Tuning a nanobody against a Bacteroidota lumazine synthase

The starting design is a 121-residue nanobody that sits across helix and strand residues of its target, 6,7-dimethyl-8-ribityllumazine synthase from Bacteroidota, using all three CDRs and part of its framework. Every structure here is computer-generated, and the effects on binding are predicted from those structures, not measured.

Target sequence: MSTTDLSHYDPSQVPSGEKKKVTIIVSEWNSDITFALRDGAVKTLREFGVREDDIVVRYVPGSFELLYATAKTLQFGNCDAIIVLGSIIRGETPHFDYISESVMVNLGNLNTHTKQLSGSTYVPIINGVLTTNDKQQALDRAGGKLGNKGVEAAVTALKMLRF

Starting nanobody: EVQLLESGGGEVQPGGSLRLSCAASGFTFSDYEMSWYRQAPGKQREWVSTILTTGNLNYAESVKGRFTISRDNAKNTLYLQMSSLRAEDTAVYYCAALGNTPRRPGIRWYWGQGTLVTVKP

In silico complex, binder last:
Amino acid sequence: MSTTDLSHYDPSQVPSGEKKKVTIIVSEWNSDITFALRDGAVKTLREFGVREDDIVVRYVPGSFELLYATAKTLQFGNCDAIIVLGSIIRGETPHFDYISESVMVNLGNLNTHTKQLSGSTYVPIINGVLTTNDKQQALDRAGGKLGNKGVEAAVTALKMLRF
Amino acid sequence: EVQLLESGGGEVQPGGSLRLSCAASGFTFSDYEMSWYRQAPGKQREWVSTILTTGNLNYAESVKGRFTISRDNAKNTLYLQMSSLRAEDTAVYYCAALGNTPRRPGIRWYWGQGTLVTVKP
């Protein structure tokens, strides 16, 4: 019996975030999940030296709107990395598959064009959007038994800032 | 200097009600999203509810339908109306202010000292 702990990492291998600016874009849909992800991400960035003044949080209504906010942040956001947080939970309709794929594919497309869209430098986009079959699976990854995806996203962002 | 002062905690029977207040000073209250967090003994602090600067209300699933968050910008006061209280609601409740608006970017977390709510078994 083995589980991945999203909050488990070797602190000695996490780079300092000193002098780095990070924007976190949070979907309000499923806020009991996504706000836990946000809190985990913010706490982790602070632990590794990102100043409060250099962390910006923006809210969008749902996971599809994360795409618009990411694109706008690339163009106008003046940040070194973008963390995107959301939770898409399967319903009884086929919309889950379409929304999940659209969000994931288009975040990938934005991430390969960040210098072009920002006009200056590469800005890594860190995908912290949960796509799960039910709410309990999302809660498990938002500070529950499988850790916090927001913590993992922040560690990933810090590592990508050195790339 | 920013201050957040909670009040209204106390002992209550299961099924009872309490109203928590958080008096805020030292910042432009309407520019801050306001939240309640709670911490039971031996557990990590957990999010309870948030009222965003837009007025949007957000609740943890465990408290939906039982708790109501509100704010009075004229009095610089945040409220939490708690009803149908259960033993698992026993915790120290903290008021938190998070400054992060388009007008003032950059996250700023401020915390109160907490007020104890005890729901007797």

Numbering runs sequentially along each chain, not by an antibody scheme. On the helical side, binder W47, T50 and N58 gather around target F35, while binder Y37 hydrogen-bonds to target D39 and binder E61 pairs with target K135. Binder E33 reaches target R38 and Y59, and CDR2 meets target E28. CDR3 lies along the target loop and strand running from E52 to V57. Each candidate is compared with the current lead, which at first is this design.

Introducing I107Y into the binder lowers its predicted affinity for the target. In CDR3, I107 nestles against target V42, E52, I55 and V57, and its backbone hydrogen-bonds to the backbones of E52 and I55. The tyrosine candidate has no reliable placement on the target, so its contacts are unknown. Plausibly, a long ring with a polar tip fits this largely aliphatic patch less well than compact isoleucine.

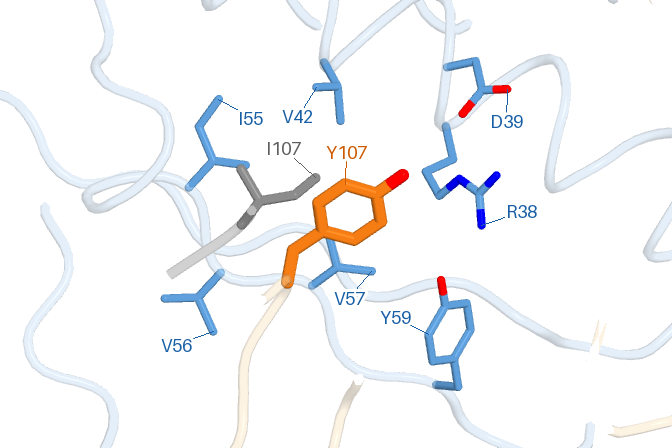
I107Y, with the old side chain in gray, the new one in orange and target residues, including V42, I55 and V57, in blue. Each close-up shows one of several predicted models, with close polar atoms joined by dashes; some don't hold up in repeat predictions, and the text doesn't count them.

The predicted binding outlook for I107R is strongly negative. Isoleucine's fit against target V42, I55 and V57 is traded for a long, charged side chain, and no dependable pose emerges. Putting a charge among those greasy residues probably costs hydration and returns little packing.

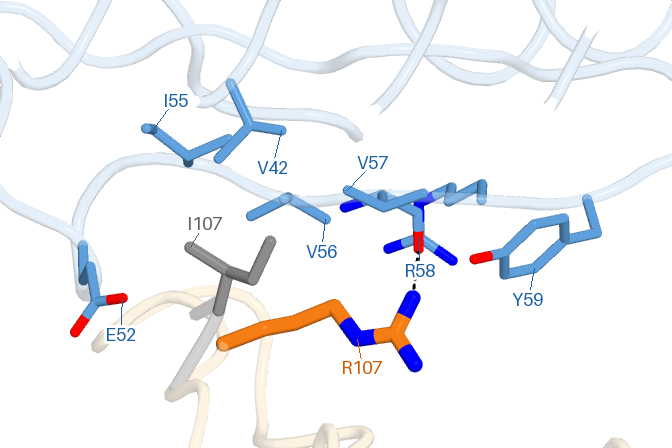
I107R beside target V42, E52, I55 and V57.

Looking at E33F/L52I/P105H/W109K, the computed verdict is very unfavorable. E33 in CDR1 forms a salt bridge with target R38 and a hydrogen bond with target Y59, neither of which phenylalanine can make. L52 in CDR2 rests on target E28 and Y59, while CDR3's P105 and W109 only graze the target. Losing the carboxylate is a reasonable suspect, but the new arrangement is uncertain and the mutations cannot be separated.

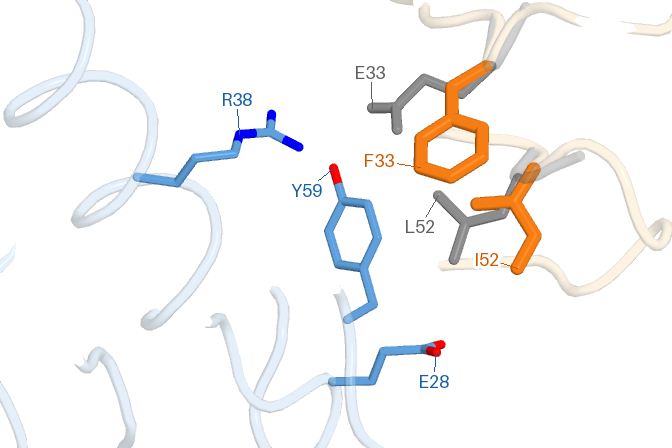
E33F and L52I overlaid on the lead's pose, with target E28, R38 and Y59.

Introducing N100W/P102Q/I107Y/R108H sharply lowers the expected affinity. All four sit in CDR3. In the lead, N100 lies against target V56 and V57 and hydrogen-bonds to the V57 backbone, R108 forms a salt bridge with target D53, and P102 just brushes target R58. This candidate cannot be placed with confidence. It repeats the unhelpful I107Y, adds considerable bulk at 100 and swaps a positive charge for mostly neutral histidine, any of which could contribute.

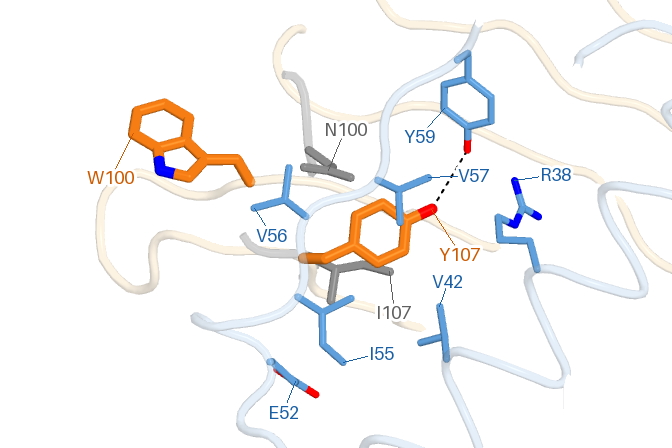
I107Y and N100W with target V42, I55, V56 and V57.

For E33W, the modelled binding outlook is strongly negative. Tryptophan can in principle stack against arginine or tyrosine, but no convincing pose appears here. The likely lesson is that target R38 and Y59 are better served by glutamate's charge and hydrogen bonding than by a large aromatic surface.

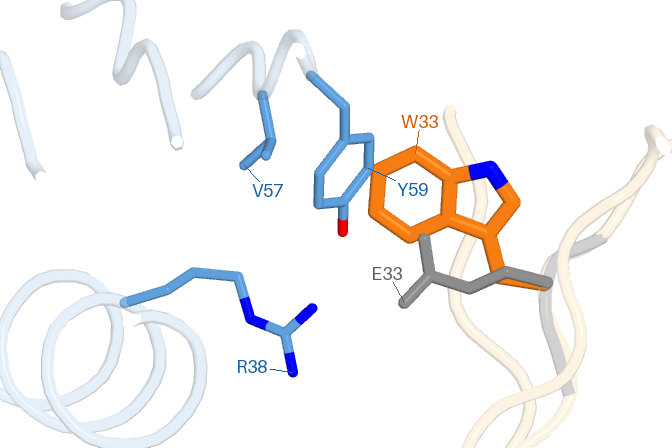
E33W superimposed on the lead's pose, near target R38, V57 and Y59.

With L52E, the predicted verdict is very unfavorable. Leucine offers an uncharged surface to target E28 and Y59. The candidate's own contacts are unresolved, but in the lead's arrangement the new carboxylate would sit near target E28, so charge repulsion and lost hydrophobic packing are both plausible.

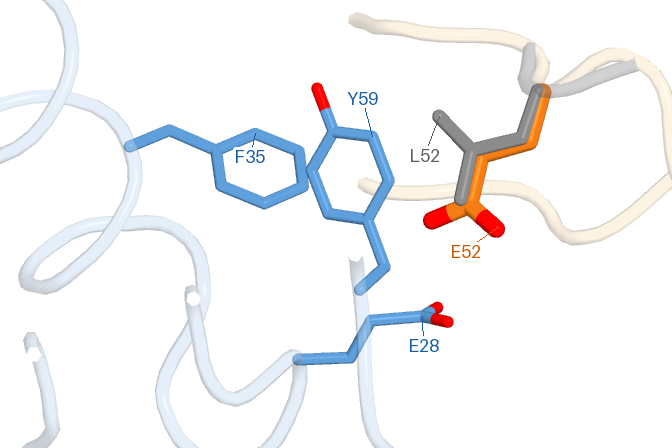
L52E laid onto the lead's pose, with target E28, F35 and Y59.

Introducing E33D into the binder greatly lowers its predicted affinity. Aspartate keeps the negative charge but is one methylene shorter, and the candidate finds no well-defined pose. Charge alone is apparently not enough: binder position 33 seems to need glutamate's reach to engage target R38 and Y59 together.

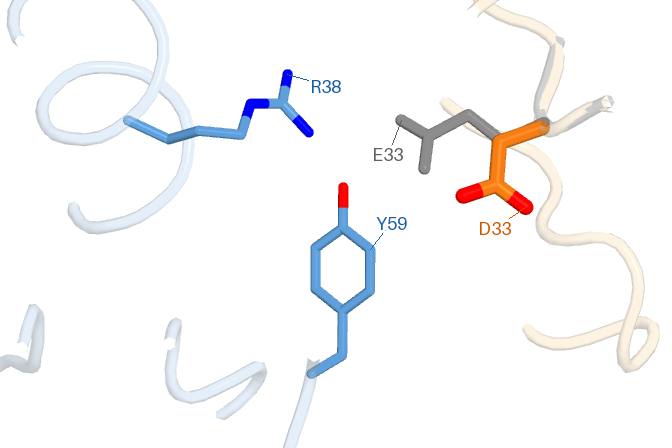
E33D overlaid on the lead's pose, beside target R38 and Y59.

The computed outlook for N100L is strongly negative. Leucine is close to asparagine in size and might look like a natural partner for target V56 and V57, but its side chain cannot hydrogen-bond to the V57 backbone. With no trustworthy pose to inspect, one can only infer that a nonpolar group of this size is a poor neighbor for the strand's polar backbone.

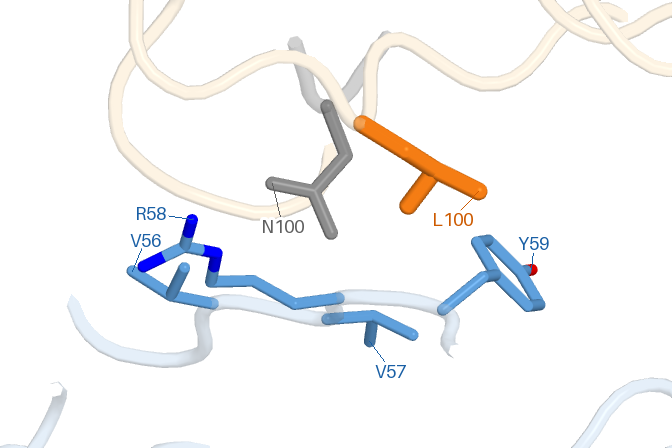
N100L alongside target V56, V57, R58 and Y59.

Looking at N58S, the predicted binding verdict is unfavorable. N58 in CDR2 hydrogen-bonds to target S31 and leans on both S31 and F35. Serine remains polar but may be too short to do both jobs, although the candidate's placement is too uncertain to confirm that.

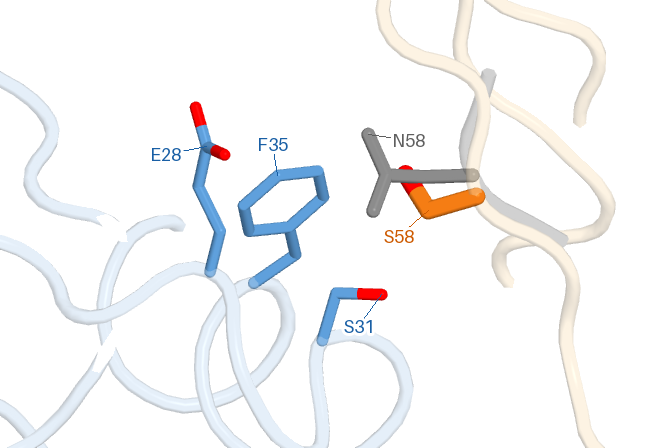
N58S with target E28, S31 and F35.

Introducing T50V/N58A/N100Y/G106F causes a large drop in modelled affinity. T50 and N58 in CDR2 both touch target F35, N100 meets the target strand, and G106 in CDR3 skims target E52, D53, I55 and V56. The mutations strip polar groups from CDR2 and add aromatic rings to CDR3. No clear binding mode results, and no single change can take the blame.

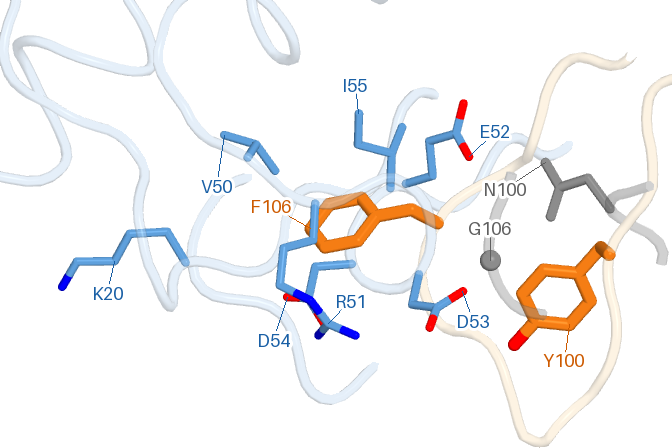
N100Y and G106F superimposed on the lead's pose, with target residues including E52, D53 and I55.

The expected binding outlook for N58W/P102Q/I107M/R108Y is strongly negative. Tyrosine cannot preserve R108's salt bridge to target D53, methionine replaces the branched side chain beside target I55 and V57, and tryptophan needs far more room near target S31 and F35. P102 has little contact to lose. The pose is unreliable, so these remain possible causes within a combined result.

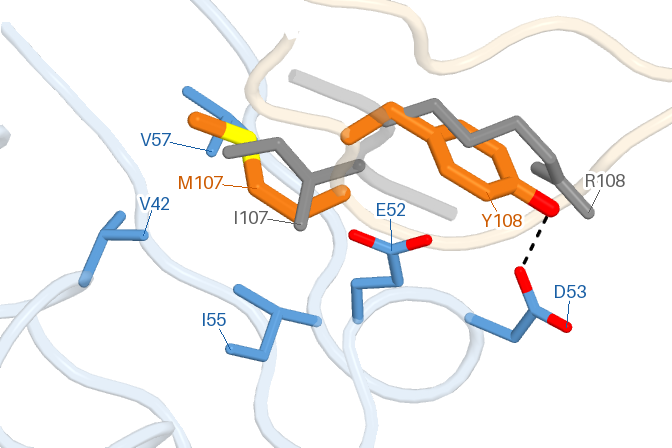
I107M and R108Y near target V42, E52, D53, I55 and V57.

For L52D, the computed verdict is very unfavorable. As with L52E, an acid replaces the leucine lying against target E28 and Y59, and the complex is poorly defined. That acids of both lengths fare badly suggests trouble with the charge or the lost nonpolar surface, more than with reach.

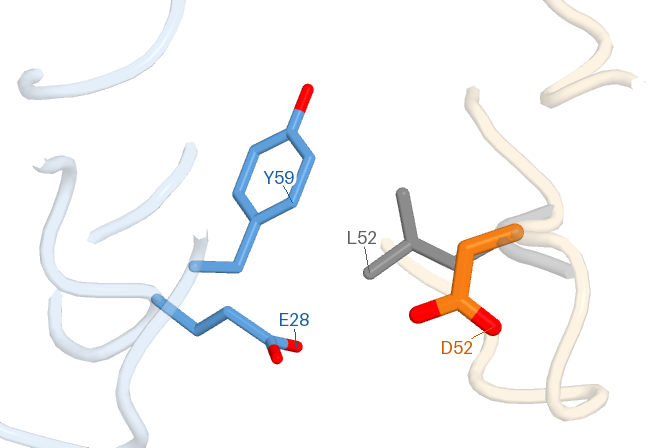
L52D laid onto the lead's pose, beside target E28 and Y59.

Introducing E33T/N56E/N100S/R108F steeply lowers the predicted affinity. It removes the binder's charged partners for target R38 and D53 and shortens the side chain beside target V57. It also turns CDR2's N56, which hydrogen-bonds to target E28, into an acid that could repel it. No dependable new contacts emerge, and the result says little about any one mutation.

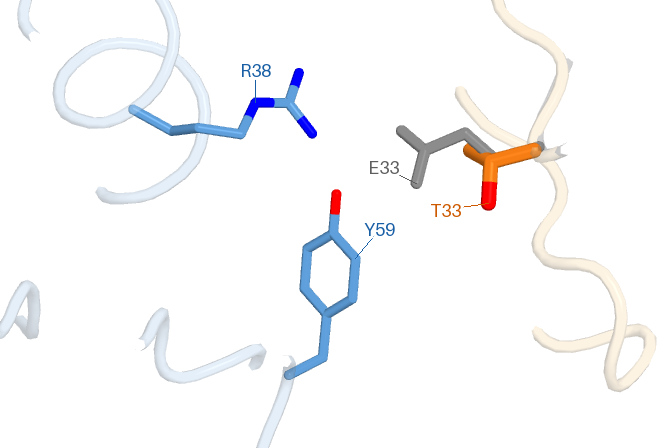
E33T overlaid on the lead's pose, with target R38 and Y59.

The modelled outlook for G106S is strongly negative. G106 makes only glancing contact with target E52, D53, I55 and V56, and the serine candidate has no settled pose, so contacts do not explain the loss. Glycine may permit a backbone shape or close approach that lets neighboring I107 pair with the target's backbone.

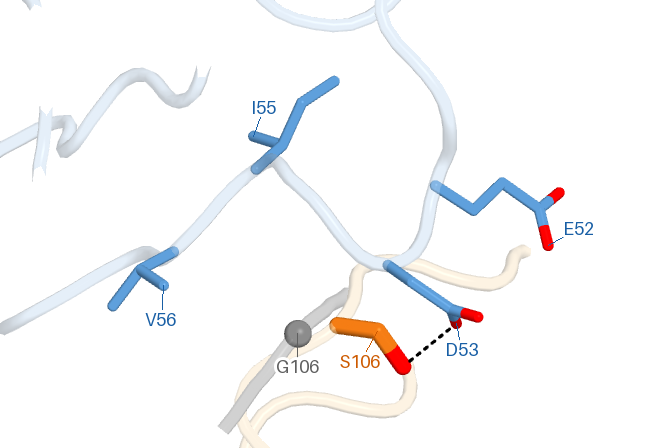
G106S next to target E52, D53, I55 and V56.

Looking at E33W/Y59R/I107R/R108K, the predicted verdict is very unfavorable. The binder's own Y59, in CDR2, hardly reaches target D32, and lysine at 108 retains the charge that pairs with target D53. E33W and I107R are each very damaging alone and could account for the result. With the pose uncertain, the other two cannot be judged, and the starting design remains the current lead.

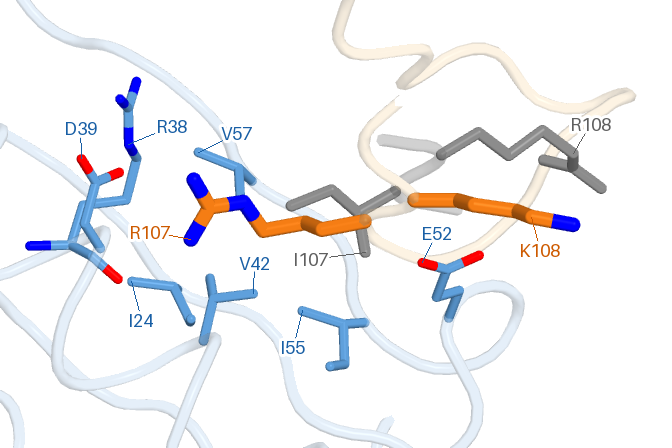
I107R and R108K superimposed on the lead's pose, with target residues including V42, E52, I55 and V57.

Introducing N100S alone raises the binder's predicted affinity, and this candidate becomes the current lead. Serine gives up asparagine's contacts with target V56 and V57 and makes no persistent ones of its own. The gains appear elsewhere in CDR3: L98 now rests against target R38, and W109 settles onto target D39 and V42. Framework K64 also no longer sits close to the like-charged target K135. A small polar residue may let the loop and the whole binder seat better, which would fit the poor showing of leucine here. The earlier loss with a combination containing N100S therefore probably reflects the accompanying mutations.

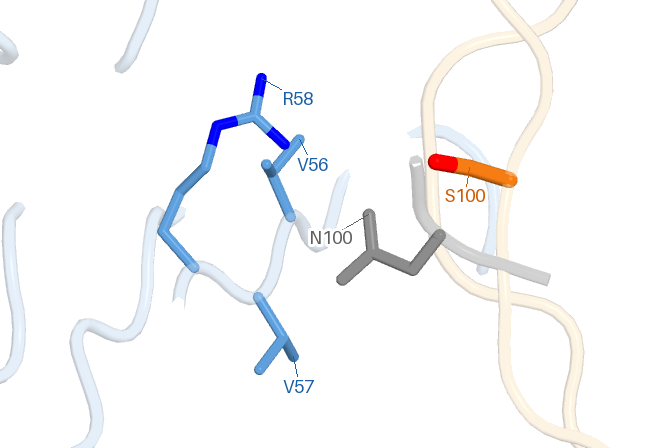
N100S beside target V56, V57 and R58.

The computed binding outlook for D31N/N58H/T101S/P105G, added on top of N100S, is positive, and all four are carried forward. In the N100S lead, N58 hydrogen-bonds to target E28 and lies against target S31 and F35. Histidine hydrogen-bonds to both E28 and S31 and packs against E28 as well as S31 and F35. Its ring offers a flat surface with polar nitrogens, a sensible match for this mixed patch. Binder positions 31 in CDR1 and 101 in CDR3 have no lasting target contact before or after, and position 105 still only grazes target D53. N58H is the most visible explanation, but it is not tested alone, and the others could affect loop shape.

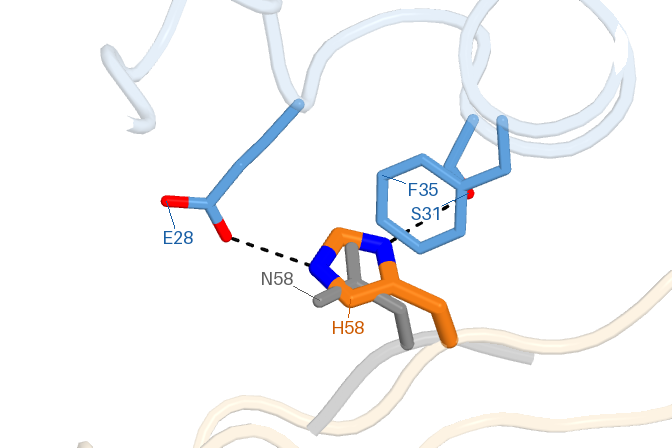
N58H with target E28, S31 and F35.

The best design overall is D31N/N58H/N100S/T101S/P105G, which is predicted to bind far better than the start and has a confidently modelled interface.

Final nanobody: EVQLLESGGGEVQPGGSLRLSCAASGFTFSNYEMSWYRQAPGKQREWVSTILTTGNLHYAESVKGRFTISRDNAKNTLYLQMSSLRAEDTAVYYCAALGSSPRRGGIRWYWGQGTLVTVKP

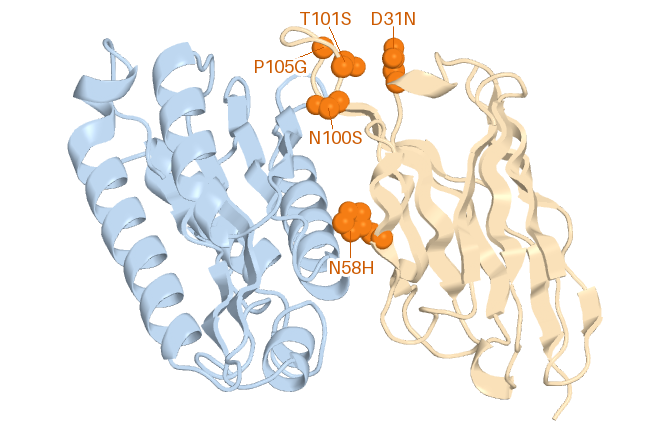
The whole final complex, with the target in pale blue, the binder in pale orange and side chains that differ from the start as orange spheres.

For this target, the predictions favor glutamate at binder position 33, with the charge and length to engage target R38 and Y59, and leucine at 52 against target E28 and Y59. Around target E28, S31 and F35, they favor a residue at 58 that can both pack and hydrogen-bond, with histidine in the best design. Binder W47, T50 and N56 share that patch, while Y37 and E61 meet target D39 and K135 respectively, although none of these is tested alone.

In CDR3, the predictions favor isoleucine at 107, packed against target I55 and V57 with its backbone paired to the target's, and glycine just before it. The best design also retains R108 opposite target D53. Small, polar serine is preferred at 100, accompanied by L98 and W109 packing on the target helix at R38, D39 and V42.

The changes to avoid, by the same predictions, are a shorter acid or an aromatic ring at binder position 33, acids at 52, serine at 58 or 106, hydrophobic bulk at 100, and tyrosine or arginine at 107. A residue's own contacts are an incomplete guide here: G106 scarcely touches the target yet appears important, while position 100 does better after giving its contacts up.